Our target is a DUF305 domain-containing protein from Streptosporangiales: MAGLSLLLAAACAPPDDGPPVNAEDVMFVQMMVQHHRQGIEIAKLGAARATDPELKTLTAAIESTQQSEVEMMLRWLHSWDQPLTPAKDAHDHHGGMPETDVKQIQALKRSRNFEYDLCNLLIAHQDDAVQMAAAEVSGGANPEVQKWAAQVQTSRKGQIDLMMELIKK

We start from this nanobody, numbered sequentially along its chain: EVQLVESGGGLVQPGGSLTLSCAASGFTFSDFVMAWYRQAPGKKRELVAGVDVKGGTNYMDSVKGRFTISRDNAKNSVYLQMNSLRAEDTAVYYCAALGLIGDFKFYWGQGTLVTVSS

This is the structural model for those sequences.
Amino acid sequence: MAGLSLLLAAACAPPDDGPPVNAEDVMFVQMMVQHHRQGIEIAKLGAARATDPELKTLTAAIESTQQSEVEMMLRWLHSWDQPLTPAKDAHDHHGGMPETDVKQIQALKRSRNFEYDLCNLLIAHQDDAVQMAAAEVSGGANPEVQKWAAQVQTSRKGQIDLMMELIKK
Amino acid sequence: EVQLVESGGGLVQPGGSLTLSCAASGFTFSDFVMAWYRQAPGKKRELVAGVDVKGGTNYMDSVKGRFTISRDNAKNSVYLQMNSLRAEDTAVYYCAALGLIGDFKFYWGQGTLVTVSS
């Protein structure tokens, strides 16, 4: 092949954009920010109102952890020059963004069986996170995001198991 | 690397007092809920006391009024003041950190033995 420097410049001029990021990474992180904000609201109620000391301690830990994860995810979106929230209807897929029910959170505030309802709501909420994370592991392109998504699967399954045990008390 | 090092365990008579300490390193201490758990022979590990990132505390019923958990964020340490000790408080006591960026799980120390015996 003649013209090596021009062809090598074209072939060797991929931009140094850092690690790859695809649309699935961006959608996952945008949707997880919204999902986490709902999870933080639920956990705050538990940390404030639970009387069982183990549940109170665990919901305080969930609140703190998910607050830190939101900050990390917002830094990712900023570093990719992406919007911090999803487009209104571009990410409204049945398996993509769970419609964590604002009405369920309001009903929890009025619950007569608060700790039971709290645990069940958290179980459902964290199971949605496991499903979203599984999709990112399989369809994302960014290694750092995929690694975190795999950690989400493990940690949220652990939280679900603990909540299931607390219901049986 | 997260490390939790407990100290202060030992043999004490019923009615006595003991202070447990836990020195933490390898993470941003103020971001973590801290707790003491204990495990007596043949029993499951159980929460004794917890302290959240805002300083809020909670206790298992059997130790309420006798034990006090506290944290010192400047020293990356959590403490358990144990008063009016009873034979049933005999256990290995574990410091625990809950809530880690990227992976929520429990981090445990190696434990410190408390024996309450005459």
């Amino acid at each position: 092949m003649a013209g090596l420097s021009l062809l090598l410049a074209a072939a060797c001029a991929p931009p140094d954009d850092g690690p790859p990021v695809n649309a699935e990474d961006v959608m996952f992180v945008q949707m997880m920010v919204q999902h986490h904000r709902q999870g933080i609201e639920i956990a705050k109620l538990g940390a404030a109102r639970a009387t069982d000391p183990e549940l109170k301690t665990l919901t305080a830990a969930i609140e703190s952890t998910q607050q830190s994860e939101v900050e990390m995810m917002l830094r990712w979106l900023h570093s990719w020059d992406q919007p911090l929230t999803p487009a209104k209807d571009a990410h409204d897929h049945h398996g993509g963004m769970p419609e964590t029910d604002v009405k369920q959170i309001q009903a929890l505030k009025r619950s007569r069986n608060f700790e039971y309802d709290l645990c069940n709501l958290l179980i459902a909420h964290q199971d949605d996170a496991v499903q979203m994370a599984a999709a990112e592991v399989s369809g994302g392109a960014n290694p750092e995001v995929q690694k975190w998504a795999a950690q989400v699967q493990t940690s949220r399954k652990g939280q679900i198991d603990l909540m299931m045990e607390l219901i049986k008390k | 690397e997260v490390q939790l090092v407990e100290s202060g365990g030992g043999l004490v008579q019923p009615g006595g007092s003991l202070t447990l300490s836990c020195a933490a390193s390898g993470f941003t201490f103020s971001d973590f809920v801290m707790a003491w758990y204990r495990q007596a022979p043949g029993k499951k590990r159980e929460l004794v006391a917890g302290v959240d990132v805002k300083g809020g505390t909670n206790y298992m019923d059997s130790v309420k009024g006798r034990f006090t958990i506290s944290r010192d964020n400047a020293k990356n340490s959590v403490y358990l003041q144990m008063n009016s000790l009873r034979a049933e408080d005999t256990a290995v006591y574990y410091c625990a950190a809950l809530g880690l960026i990227g992976d929520f799980k429990f981090y445990w120390g190696q434990g410190t033995l408390v024996t309450v015996s005459s």

Every structure and effect on binding here is computed, and none has been tested by experiment.

The first mutant combines Y59M in CDR2 with L100I in CDR3. In this model, the pair appears to leave the binder far better at binding the target. Position 59 only grazes the target's Pro53, before and after. Leu100 made slight contact with target Thr65, whereas the beta-branched isoleucine settles against Gln151 and Ser155. Nearby, the binder's Phe104 trades target Thr65 for Leu162, a more hydrophobic partner. That suggests a better-seated CDR3, although we can't divide the credit between the mutations. Both go forward into the parent sequence, our best design so far.

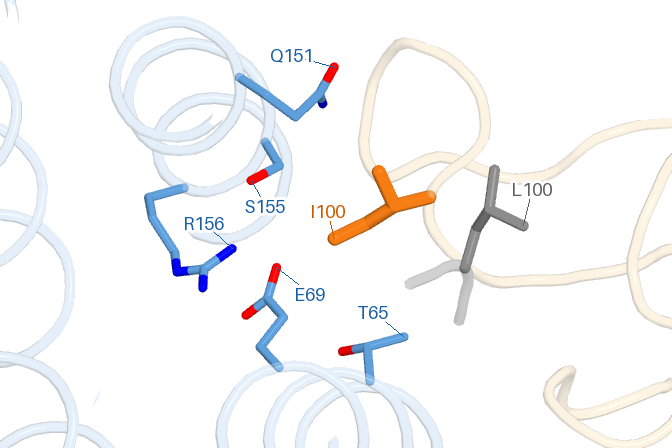
Here is L100I, with the old side chain in gray, the new one in orange, and target residues including Thr65, Gln151 and Ser155 in blue. Throughout, dashed lines are the polar contacts of just the one model drawn; a bond that most other predictions lack is treated as absent in the text.

Next comes D52Q in CDR2, and with it, this binder is predicted to grip the target worse. Asp52 brushed target Ala60; the longer, neutral glutamine lies against Ser64, and the whole pose shifts. The binder's Tyr37 gains hydrogen bonds to target Thr57 and the Pro53 backbone, but its Val33 leaves target Ala60 and Ala61, and its Val53 leaves Ser64. In this background, the lost packing may outweigh the new bonds, so the parent sequence stands.

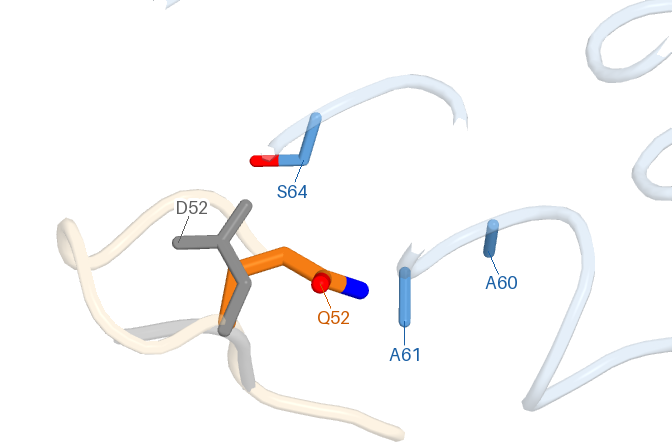
D52Q appears with target Ala60, Ala61 and Ser64, the old binder laid onto the new pose.

Now take F106W in CDR3. With it in place, the modeled target is engaged better than by the parent sequence. Phe106 hardly reached target Leu162, but tryptophan rests on both Leu58 and Leu162, and its larger ring plausibly covers these hydrophobic side chains more fully. The binder's Tyr37 also gains packing against target Glu54, while its Val33 and Val53 lose some of theirs. We carry Trp106 forward.

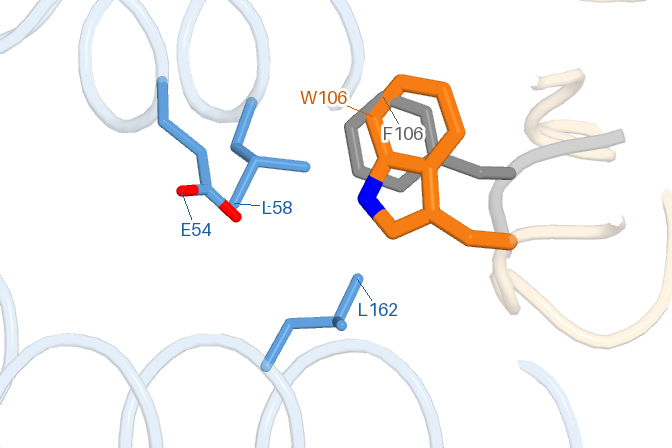
F106W is shown beside target Glu54, Leu58 and Leu162.

Staying in CDR3, D103N and F104S, when placed in the parent sequence, shift predicted binding very unfavorably. Phe104 lay across target Ile62, Ser155, Gly158, Gln159 and Leu162. Serine gives up that coverage and hydrogen-bonds to Glu69 and, through its backbone, to Ser155, while the backbone of binder Asn103 bonds to target Gln151. The pose moves, and the binder's Tyr37 loses its hold on target Glu54. The new polar contacts apparently don't compensate, and we keep neither mutation.

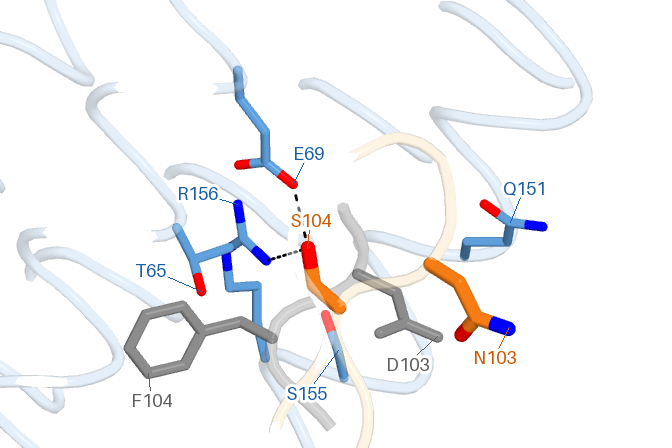
D103N and F104S appear with target Glu69, Gln151 and Ser155, the old binder laid onto the new pose.

What about M59L in CDR2 with F104A in CDR3? In this model, the binder seems no better or worse at binding the target. Leu59 stays at the fringe of target Pro53. Alanine keeps only Gly158 and Gln159 among the ring's target partners, but binder Leu98 now meets target Leu162, and binder Ile100 meets target Ala61. Neighboring side chains may be making up for the missing ring. The parent sequence is unchanged.

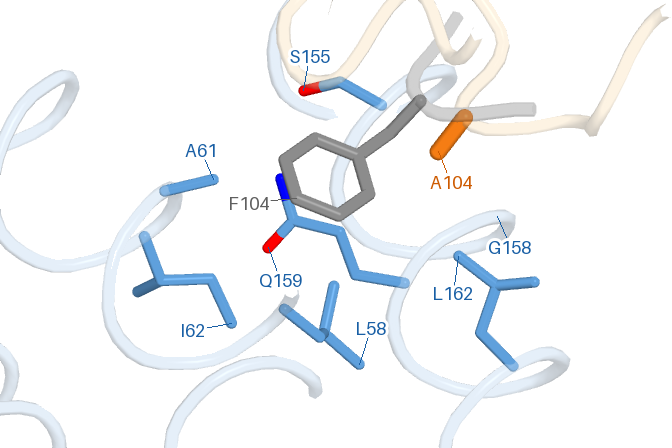
F104A is drawn with target residues including Ile62, Gly158, Gln159 and Leu162.

With K54H and M59F, both in CDR2, the binder's computed grip is about the same. Lys54 hydrogen-bonded to target Gln67, and the shorter histidine bonds to Ser64 instead, which looks like an even exchange of polar partners. Phe59, like methionine, only skims target Pro53. Neither mutation is retained.

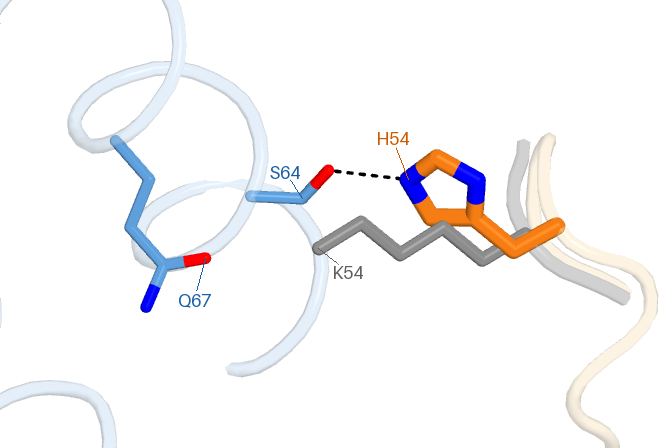
K54H is shown with target Ser64 and Gln67.

Now pair M59F with F104A. With these in place, the target is expected to be engaged about as well as by the parent sequence. Position 59 remains peripheral, and Ala104 again sits on target Gly158 and Gln159. The binder's Leu98 and Ile100 pick up the same packing as in the other alanine mutant, while its Trp106 slips off target Leu162. So the ring at 104 seems dispensable despite its broad footprint, but with nothing gained, we keep the parent sequence.

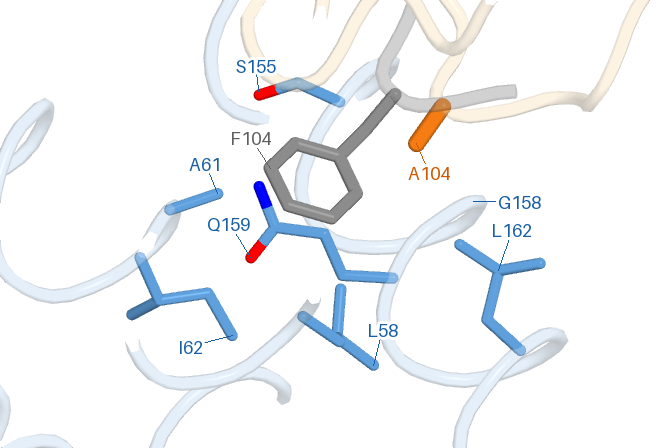
This mutant's F104A appears among target Ala61, Gly158, Gln159 and Leu162.

L98W, placed in CDR3 of the parent sequence, shifts modeled binding sharply for the worse. Leucine lightly touched target Leu58, Ala61 and Leu162, and tryptophan presses more fully on Leu58 and Ala61. Meanwhile, the binder's Phe104 leaves target Gly158 and Leu162 for Thr65. One reading is that the bulky ring crowds this spot and displaces the rest of the loop. Leu98 stays.

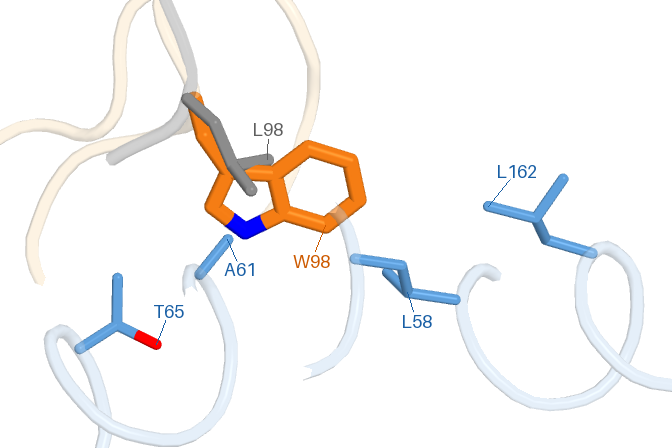
L98W is shown with target Leu58, Ala61, Thr65 and Leu162, the old binder laid onto the new pose.

Back in CDR2, V53E appears in this model to leave the binder neither better nor worse at binding. Valine's faint contact with target Ser64 becomes a hydrogen bond from glutamate. Such a bond may simply repay the cost of drawing a charged group partly out of water. We stay with valine.

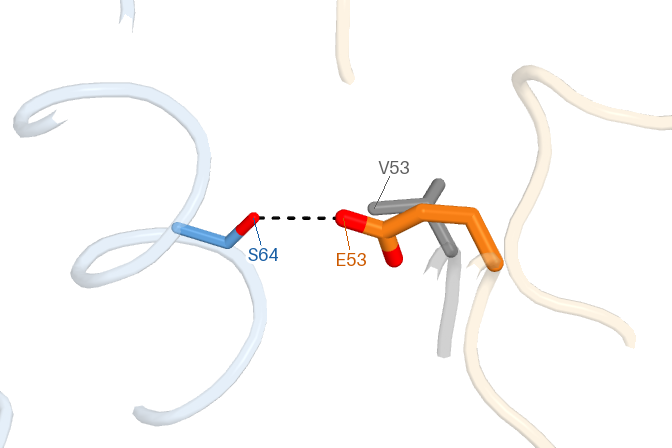
V53E is drawn next to target Ser64.

With M59F alone, this binder is predicted to grip the target about the same. Neither side chain does more than graze target Pro53, so the ring has little to work with. This also suggests that M59F wasn't hiding a penalty from K54H or F104A in the earlier pairs. Met59 remains.

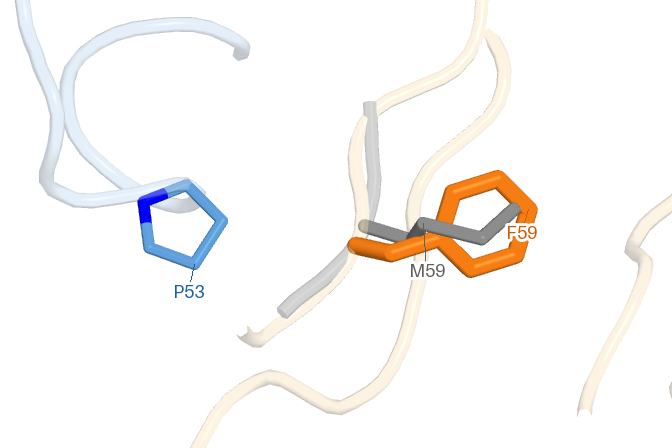
M59F appears alongside target Pro53.

Now we return to D52Q, this time with Trp106 present. With it in place, the modeled target is engaged better than by the parent sequence. Where aspartate just brushed target Ala60, glutamine lies against Ala60 and Ala61 and hydrogen-bonds to the Thr57 backbone. Its amide can donate to a backbone carbonyl, which a charged aspartate cannot. Leu47, in the binder's framework, also gains contact with target Thr57. Only F106W separates this from the earlier D52Q mutant, so the tryptophan may favor a pose in which glutamine fits. Gln52 joins the parent sequence.

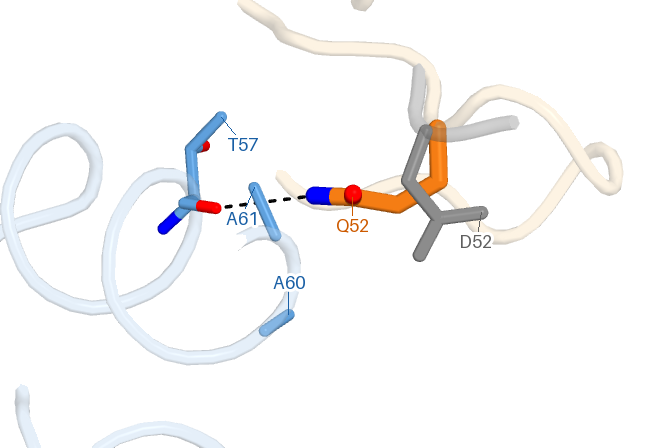
D52Q is shown with target Thr57, Ala60 and Ala61.

N58F in CDR2, added to this parent sequence, brings a large unfavorable shift in predicted binding. Asn58 leaned on target Lys56 and hydrogen-bonded to Thr57. The mutant has no reliable modeled pose, so we can't describe its contacts. Phenylalanine is bulkier and its side chain can't make that bond, and either could matter. We keep asparagine.

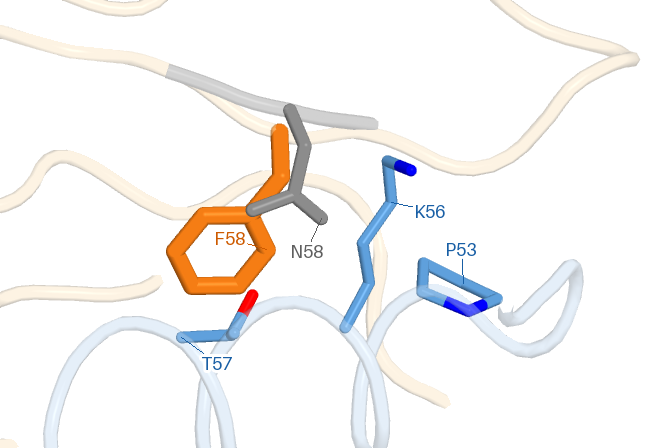
N58F is laid onto the earlier design's pose, beside target Pro53, Lys56 and Thr57.

Consider I100S with F104Q, both in CDR3. In this model, they appear to leave the binder much worse at binding the target. Ile100 sat lightly by target Ala61 and Thr65, and Phe104 covered the patch around target Gly158 and Leu162. This mutant can't be placed with confidence either. Making both side chains polar may strip too much hydrophobic surface from the loop, though we can't blame one individually. Both are set aside.

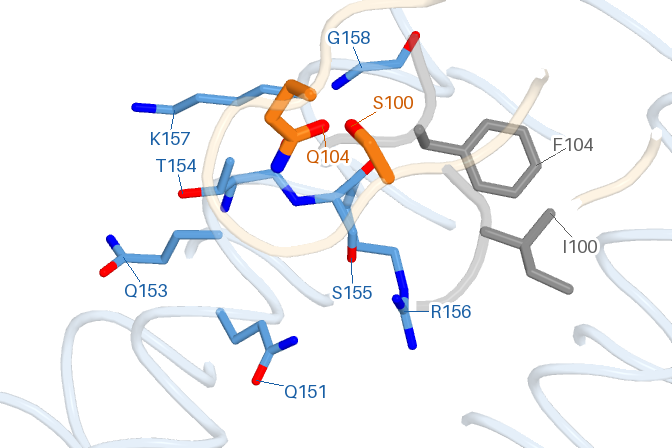
I100S and F104Q are laid onto the earlier design's pose, near target Gln151, Ser155 and Gly158.

With V33G in CDR1, the binder is expected to grip the target far worse. Val33 makes only glancing contact with target Thr57 and Ala61, and the mutant's pose is uncertain, so the contacts don't explain a loss this large. Perhaps valine supports the neighboring loops in a way that flexible glycine cannot. Valine is retained.

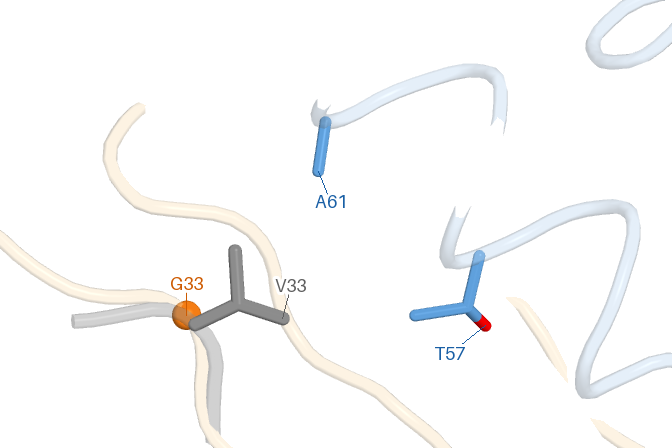
V33G is laid onto the earlier design's pose, with target Thr57 and Ala61.

With G50E in place in CDR2, computed engagement of the target is far poorer than with the parent sequence. Glycine scarcely met target Thr57. Glutamate presses against it, but the binder's Leu47 loses its packing there and its Asn58 loses the hydrogen bond. Glycine probably leaves room that a long, charged side chain takes away, and we keep it.

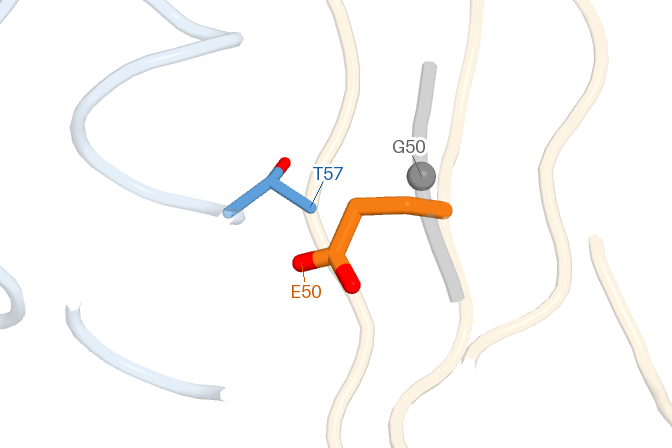
G50E is shown against target Thr57.

The best design overall therefore carries D52Q, Y59M, L100I and F106W. It is predicted to bind far better than the start, with a confidently modeled interface, and this is its sequence: EVQLVESGGGLVQPGGSLTLSCAASGFTFSDFVMAWYRQAPGKKRELVAGVQVKGGTNMMDSVKGRFTISRDNAKNSVYLQMNSLRAEDTAVYYCAALGIIGDFKWYWGQGTLVTVSS

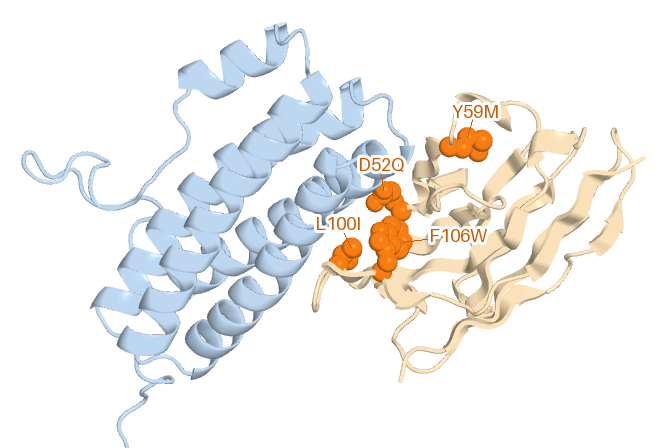
The whole final complex has the target in pale blue and the binder in pale orange, with side chains that differ from the start as orange spheres.

So what does this target want from a binder? The predictions favor hydrophobic CDR3 side chains against its helices: tryptophan at 106 over target Leu58 and Leu162, leucine at 98, and isoleucine at 100, whose benefit we see only together with Met59. Phe104 covers a broad patch, though alanine appears tolerated there. Around target Thr57, they favor amide side chains that can hydrogen-bond, namely binder Asn58 and, once Trp106 is present, Gln52. The framework's Tyr37 and Leu47 complete the interface at target Glu54, although neither is varied here.

Binder positions 53, 54 and 59 accept some change with little predicted effect. The predictions argue against a bulky ring at 58 or 98, glutamate in place of Gly50, glycine in place of Val33, and paired CDR3 mutations that make 104 polar. They also favor judging each mutation in its own background, since the same glutamine lowers modeled binding in one parent sequence and improves it in another.